The target is the co-chaperonin GroES from Abiotrophia.

Target sequence: MNGGNPMLKPLGKRLVIEVAPAEEKSVGGLILSSAAQEKQETGTVLAISKEVANAGEVAVGDRVVFESYAGVTVKQDGQEYLVIELDHVLAVLG

Starting nanobody, numbered sequentially rather than by an antibody scheme: DVQLVESGGGLVQPGGSLRLSCAASGFTFSDNAMGWFRQAPGKEREFIGSIRWSDGRTFYAVSEKGRFTISRDNSKNTLYLQMNSLRPEDTAVYYCAAFVLGPDGSVTQYWGQGTLVTVSS

The two are predicted to dock like this:
């Protein structure tokens, strides 16, 4: 994967994410359980700013969970990219 | 059925320390992450940090100042939050969270009932 696929170069505390095109990426059904629950979006990190790189907690290629409706969406060549601030990232998945 | 049970909250003096625990069950841990949130009175829920379960890699909210440490005990399926140098503004209900990857590629976030931490001046 080329981390430079999008033309965007994030500044500040931002990163560029390739949002996974889920087949049924719907607002969903709350699956009731003993714990409260909420759906979150995921994607793969394509680029990070110098400031994010210096923090060392998120790297290009990581799969991350982020807050829904965060950031700015850019569509380029049929692909959807999201530019978000690090403050909207919730977890790195393995 | 996902279950998250927080414990360890209580009253502590400023400058003190407290360790919160979260017992977790009802999901497969290896591909998931867990974390902590808090909600102070009259404020929105605030993300503290998370940990990738498989290897223990942590991620903390940018505003966090290094006073809090997240860890886990794989053998007990337990998540921890070590809080040091506590201040009155840390008074909040602290919630354990799980980020569970579903078969459709989405993640469902679960959280428990919370545990109250009060830091009195």
């Amino acid at each position: 994967m080329n981390g430079g696929n999008p033309m965007l170069k994030p500044l500040g505390k931002r990163l560029v994410i390739e949002v996974a095109p889920a087949e049924e990426k719907s607002v969903g059904g709350l699956i009731l359980s003993s714990a409260a629950q909420e759906k979150q979006e995921t994607g793969t990190v394509l680029a990070i700013s110098k400031e994010v790189a210096n923090a060392g907690e998120v790297a290009v290629g990581d799969r991350v969970v982020f807050e829904s409706y965060a950031g700015v969406t850019v569509k380029q060549d049929g692909q959807e990219y999201l530019v978000i601030e690090l403050d909207h990232v919730l977890a790195v998945l393995g | 059925d996902v279950q998250l049970v927080e414990s360890g909250g209580g009253l502590v003096q400023p400058g003190g320390s407290l360790r919160l625990s979260c017992a977790a069950s009802g999901f497969t841990f290896s591909d998931n992450a867990m974390g902590w949130f808090r909600q102070a009175p009259g404020k929105e829920r605030e993300f503290i940090g998370s940990i990738r379960w498989s290897d223990g890699r942590t991620f903390y909210a940018v505003s966090e100042k290094g006073r809090f440490t997240i860890s886990r005990d794989n053998s007990k399926n337990t998540l921890y939050l070590q809080m040091n140098s506590l201040r009155p503004e840390d008074t909040a209900v602290y919630y354990c969270a799980a980020f569970v990857l579903g078969p459709d590629g989405s993640v469902t976030q679960y959280w428990g009932q919370g545990t109250l931490v009060t830091v009195s001046s």

All structures and effects here come from comparing computed predictions of the interface, not from measurement.

## Mutant 1: R52->H, R57->N, F59->N

In the binder's CDR2, R52 lies along target V92, L93 and G94, R57 forms a salt bridge with target D62, and F59 covers a patch including target V58, L86 and L90. These substitutions are likely detrimental to binding relative to the parent sequence, the best design so far. No reliable pose emerges, perhaps because shorter side chains sacrifice both charge pairing and nonpolar contact.

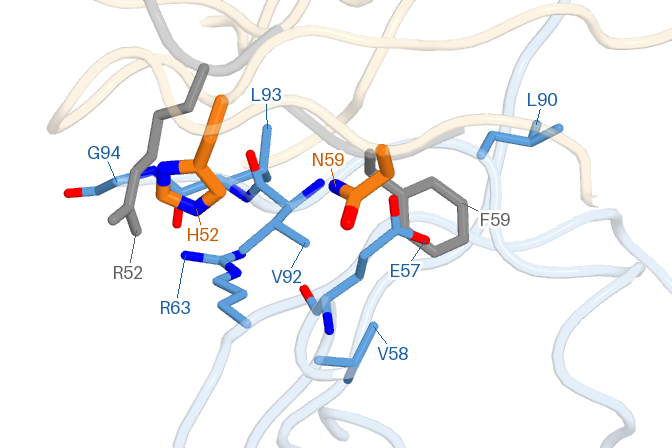
F59->N and R52->H overlaid on the parent pose, with old side chains gray, new ones orange, and target residues, including L90 and V92, blue. These views use one predicted model apiece and draw its polar contacts as dashes; only those that persist from model to model count as bonds in the text.

## Mutant 2: L101->W, D104->I

In CDR3, L101 grazes target R63 and D104 pairs with target K39. The substitutions are predicted to reduce affinity. The binder's placement becomes uncertain; either the bulky indole or the lost charge could be responsible.

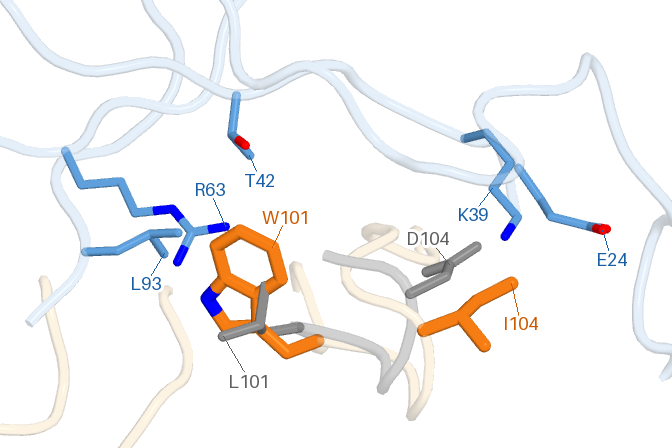
D104->I and L101->W overlaid on the parent pose, near target K39 and R63.

## Mutant 3: S106->E, Y110->L

Binder S106 hydrogen-bonds to target K39, and Y110 rests against target A35 and Q37. The computed effect on binding is neutral, and the parent sequence stays. E106 gains a salt bridge to K39 while L110 keeps only Q37, so gain and loss may cancel.

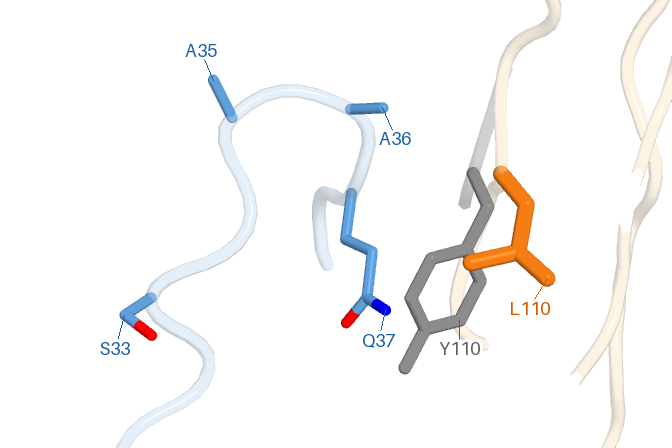
Y110->L beside target A35, A36 and Q37.

## Mutant 4: S50->I

S50 in CDR2 hydrogen-bonds to the backbone of target L90 and touches A91. Isoleucine here is likely detrimental to binding. No dependable pose results. Isoleucine has no hydroxyl and adds branched bulk, suggesting that this site needs a small polar residue.

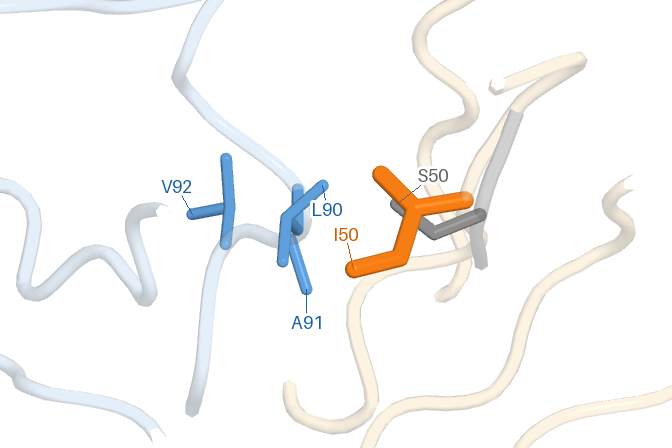
S50->I overlaid on the parent pose, near target L90, A91 and V92.

## Mutant 5: V107->A

V107 in CDR3 makes a backbone hydrogen bond with target Q40 and contacts T42 and V65. Alanine is predicted to enhance affinity, and this mutant becomes the parent sequence. A107 keeps Q40 and V65, while binder F99, L101 and T108 gain contacts with target V65, L93 and K39, respectively. A smaller side chain probably lets the loop settle closer.

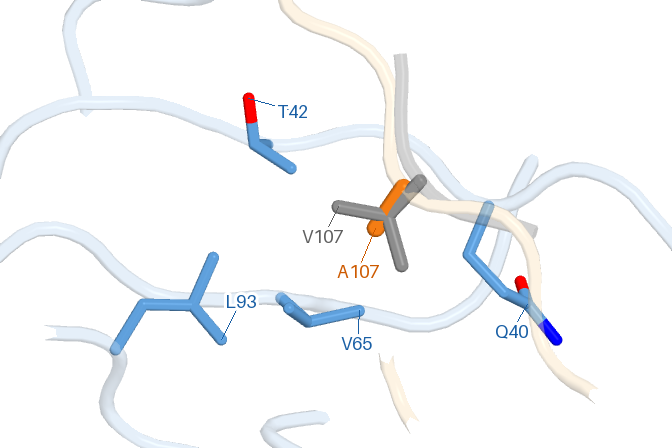
V107->A among target Q40, T42 and V65.

## Mutant 6: R57->N, G105->K, A107->R

Binder R57 pairs with target D62, the G105 backbone bonds to target T42, and A107 sits against target V65. The modelled effect on binding is strongly detrimental. The complex has no trustworthy arrangement. Arginine plausibly crowds position 107, though the other substitutions may contribute.

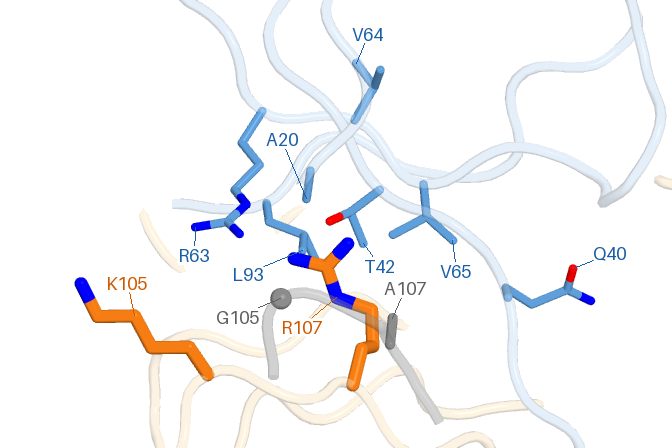
A107->R and G105->K overlaid on the parent pose, near target T42, R63 and V65.

## Mutant 7: L101->N, A107->N

Binder L101 now contacts target R63 and L93, while A107 meets target Q40 and V65. The paired asparagines are likely very detrimental to binding. No convincing pose is found, perhaps because polar amides are costly to bury against nonpolar V65 and L93.

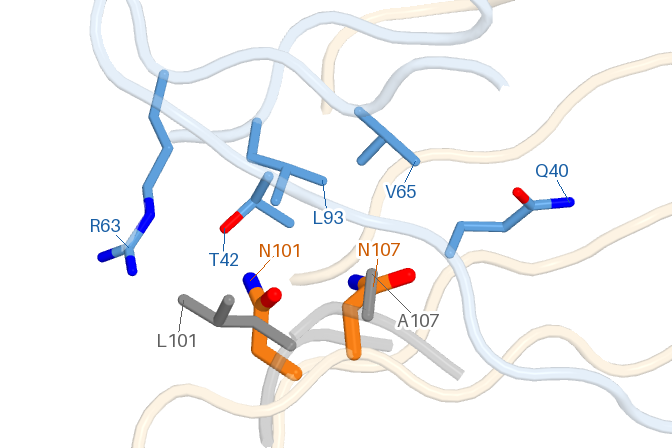
A107->N and L101->N overlaid on the parent pose, near target V65 and L93.

## Mutant 8: R52->G, F59->I

Binder R52 follows the target's C-terminus, and F59 spans target E57, V58, L86, V89 and L90. The pair is predicted to reduce affinity. G52 only skims V92, and I59 reaches just E57 and A91. Binder W53 picks up target L93 and G94, apparently too little to replace the lost packing.

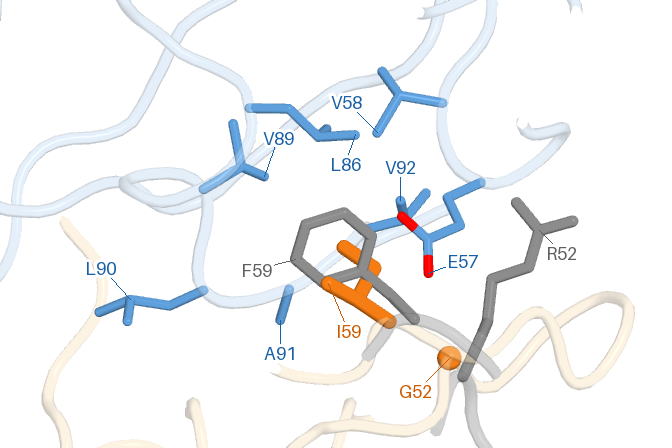
F59->I and R52->G with target E57, L86, L90 and V92.

## Mutant 9: D31->H

D31 in CDR1 lightly brushes target L93 and G94. The computed effect of histidine on binding is detrimental. H31 is equally peripheral, so local contacts do not explain the result. Farther away, binder F59 loses target L90 and binder V62 loses target L86 and D87, which may reflect a shifted pose.

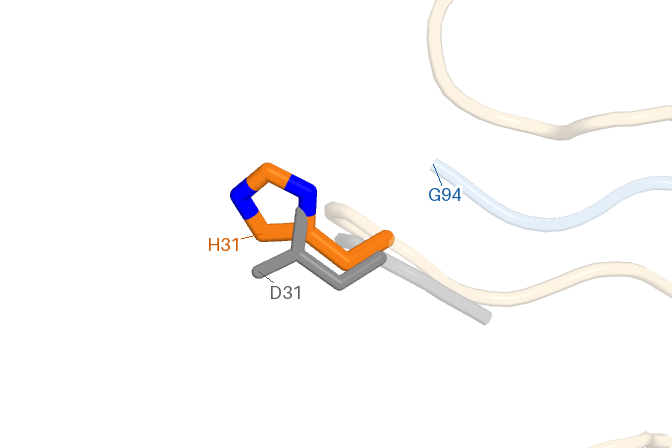
D31->H beside target G94.

## Mutant 10: F29->S, S30->G, Q109->V

F29 and S30 in CDR1 make no lasting target contact; Q109 in CDR3 bonds to target Q40 and the E38 backbone. Together the substitutions are likely beneficial for binding, and all enter the parent sequence. V109 keeps the backbone bond and lies against E38 and Q40, while binder D31 settles onto target G94. Valine may suit this strand-like pairing, but the CDR1 changes could also matter.

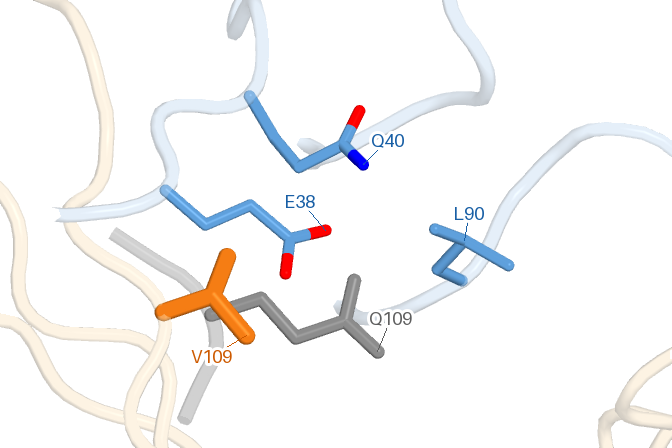
Q109->V with target E38, Q40 and L90.

## Mutant 11: D31->S, F99->I

Binder D31 touches target G94, and F99 in CDR3 covers target V65, L90 and A91. This mutant is predicted to reduce affinity sharply. It cannot be placed reliably. Removing an aromatic ring from the hydrophobic patch is a plausible cause, although its effect is not isolated.

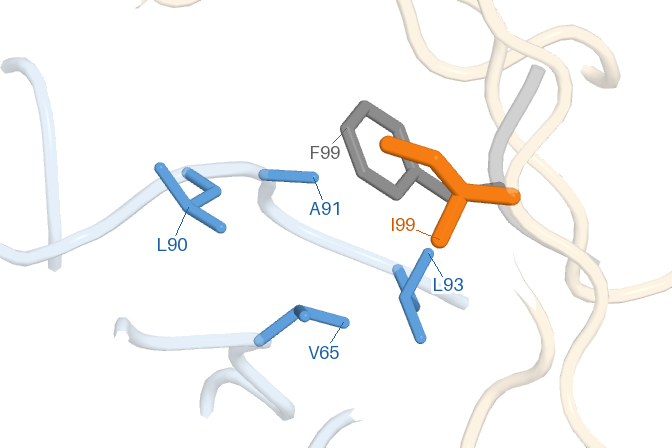
F99->I near target V65, L90 and A91.

## Mutant 12: T108->Q, V109->Q

Binder T108 contacts target Q37 and hydrogen-bonds to K39, while V109 rests on target E38 and Q40. The expected effect on binding is detrimental. The glutamines form new hydrogen bonds to Q37, E38 and Q40, but binder W111 loses its bond to E38. Such polar contacts may not repay the cost of desolvating and ordering flexible side chains.

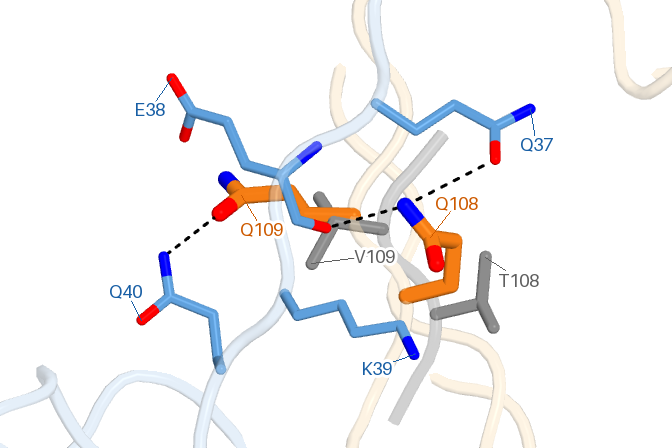
V109->Q and T108->Q along target Q37 to Q40.

## Mutant 13: V109->L

Binder V109 pairs with the backbone of target E38 and leans on E38 and Q40. Leucine is likely detrimental to binding relative to the parent sequence. L109 keeps those contacts, so they offer no explanation. One possibility is that beta-branched valine better supports an extended backbone.

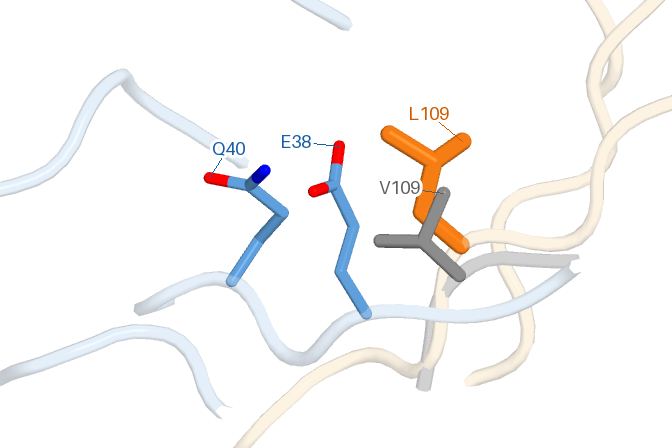
V109->L beside target E38 and Q40.

## Mutant 14: D104->S, A107->V, T108->R

In CDR3, D104 now touches target E23, A107 bonds to target Q40, and T108 meets target Q37 and K39. The combination is predicted to reduce affinity greatly. V107 presses on Q40 and T42, R108 approaches the like-charged target K25, and binder L101 loses target L93. Renewed crowding and charge repulsion may both contribute.

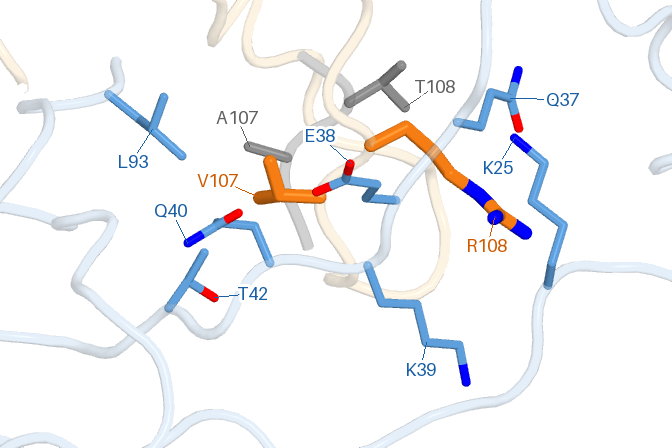
A107->V and T108->R with target K25, Q37, Q40 and T42.

## Mutant 15: D104->P, T108->Y, V109->F

Binder D104 contacts target E23, while T108 and V109 follow the target from Q37 to Q40. The modelled effect on binding is strongly detrimental. F109 retains backbone pairing, but P104 and Y108 make only glancing contacts, and binder L101 loses target L93. Proline and the large rings may reshape the loop.

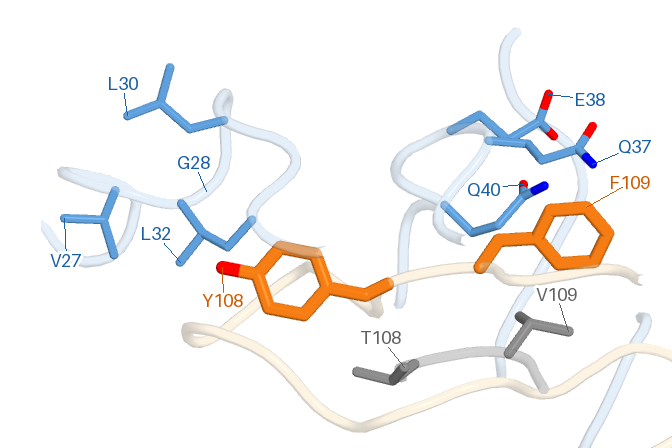
V109->F and T108->Y near target L30, Q37, E38 and Q40.

## Mutant 16: T58->N, G105->E

T58 in CDR2 has no persistent target contact, and G105 in CDR3 bonds through its backbone to target T42. The pair is likely beneficial for binding and joins the parent sequence. E105 keeps that bond and reaches target A20, while N58 just grazes target E57. Added packing may explain the gain, though neither substitution is tested alone.

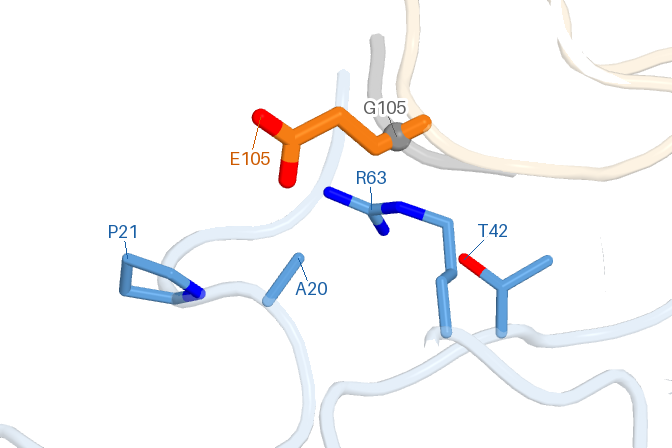
G105->E with target A20, T42 and R63.

## Mutant 17: D104->F

Binder D104 now makes only marginal contact with target K39. Phenylalanine is predicted to reduce affinity. F104 scarcely reaches target E23, while binder A107 and V109 lose their packing against target V65 and Q40, respectively. The ring probably finds no nonpolar partner among these charged residues.

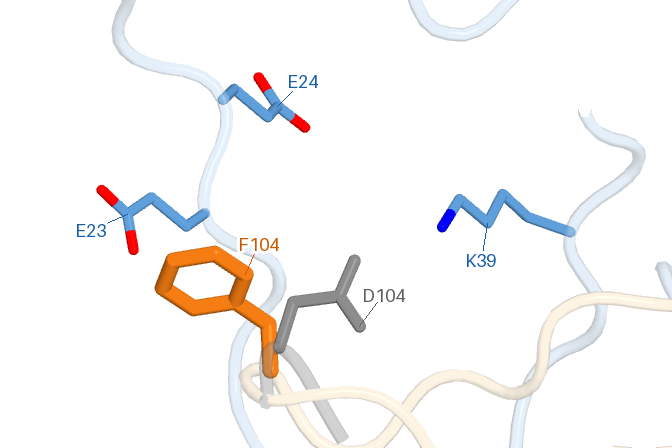
D104->F near target E23, E24 and K39.

## Mutant 18: S50->F, S54->G, R57->K

In CDR2, S50 and S54 bond to the backbones of target L90 and G94, respectively, and R57 pairs with target D62. The computed effect on binding is severely detrimental. No credible pose remains. Bulk at position 50 is a reasonable suspect, as with S50->I, but the other substitutions may add to the loss.

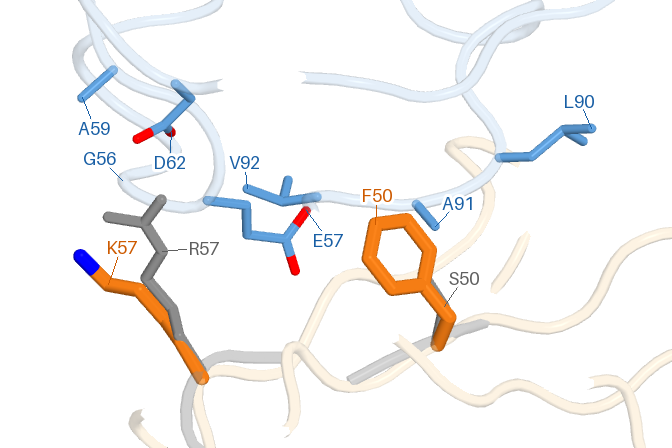
S50->F and R57->K overlaid on the parent pose, near target D62, L90 and A91.

## What the predictions favor

The best design is mutant 16, which carries F29->S, S30->G, T58->N, G105->E, V107->A and Q109->V. It is predicted to bind far better than the starting nanobody, with moderate confidence in the modelled interface.

Final sequence: DVQLVESGGGLVQPGGSLRLSCAASGFTSGDNAMGWFRQAPGKEREFIGSIRWSDGRNFYAVSEKGRFTISRDNSKNTLYLQMNSLRPEDTAVYYCAAFVLGPDESATVYWGQGTLVTVSS

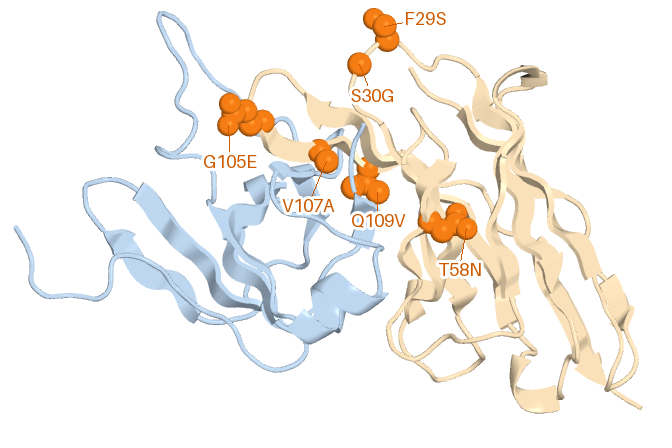
The final complex, with the target pale blue, the binder pale orange, and side chains that differ from the start as orange spheres.

The predictions favor nonpolar cover for target V65, L90, A91 and L93, supplied by aromatic binder residues F37, F47, F59 and F99 together with L101. Beside that patch, they favor a small hydrogen-bonding serine at binder position 50 and arginines at 52 and 57, which pair with target D62. Apart from S50, this rests on modelled contacts and combined substitutions.

Along target E38 to T42, the predictions favor a CDR3 that bonds through its backbone, with small alanine at 107 and compact valine at 109, each supported by a single substitution. Glutamate at 105, threonine at 108 and aspartates at 31 and 104 complete the preferred binder. The changes to avoid are added bulk at 50 and 107 to 109, hydrophobic residues at 104, and loss of the rings at 59 and 99.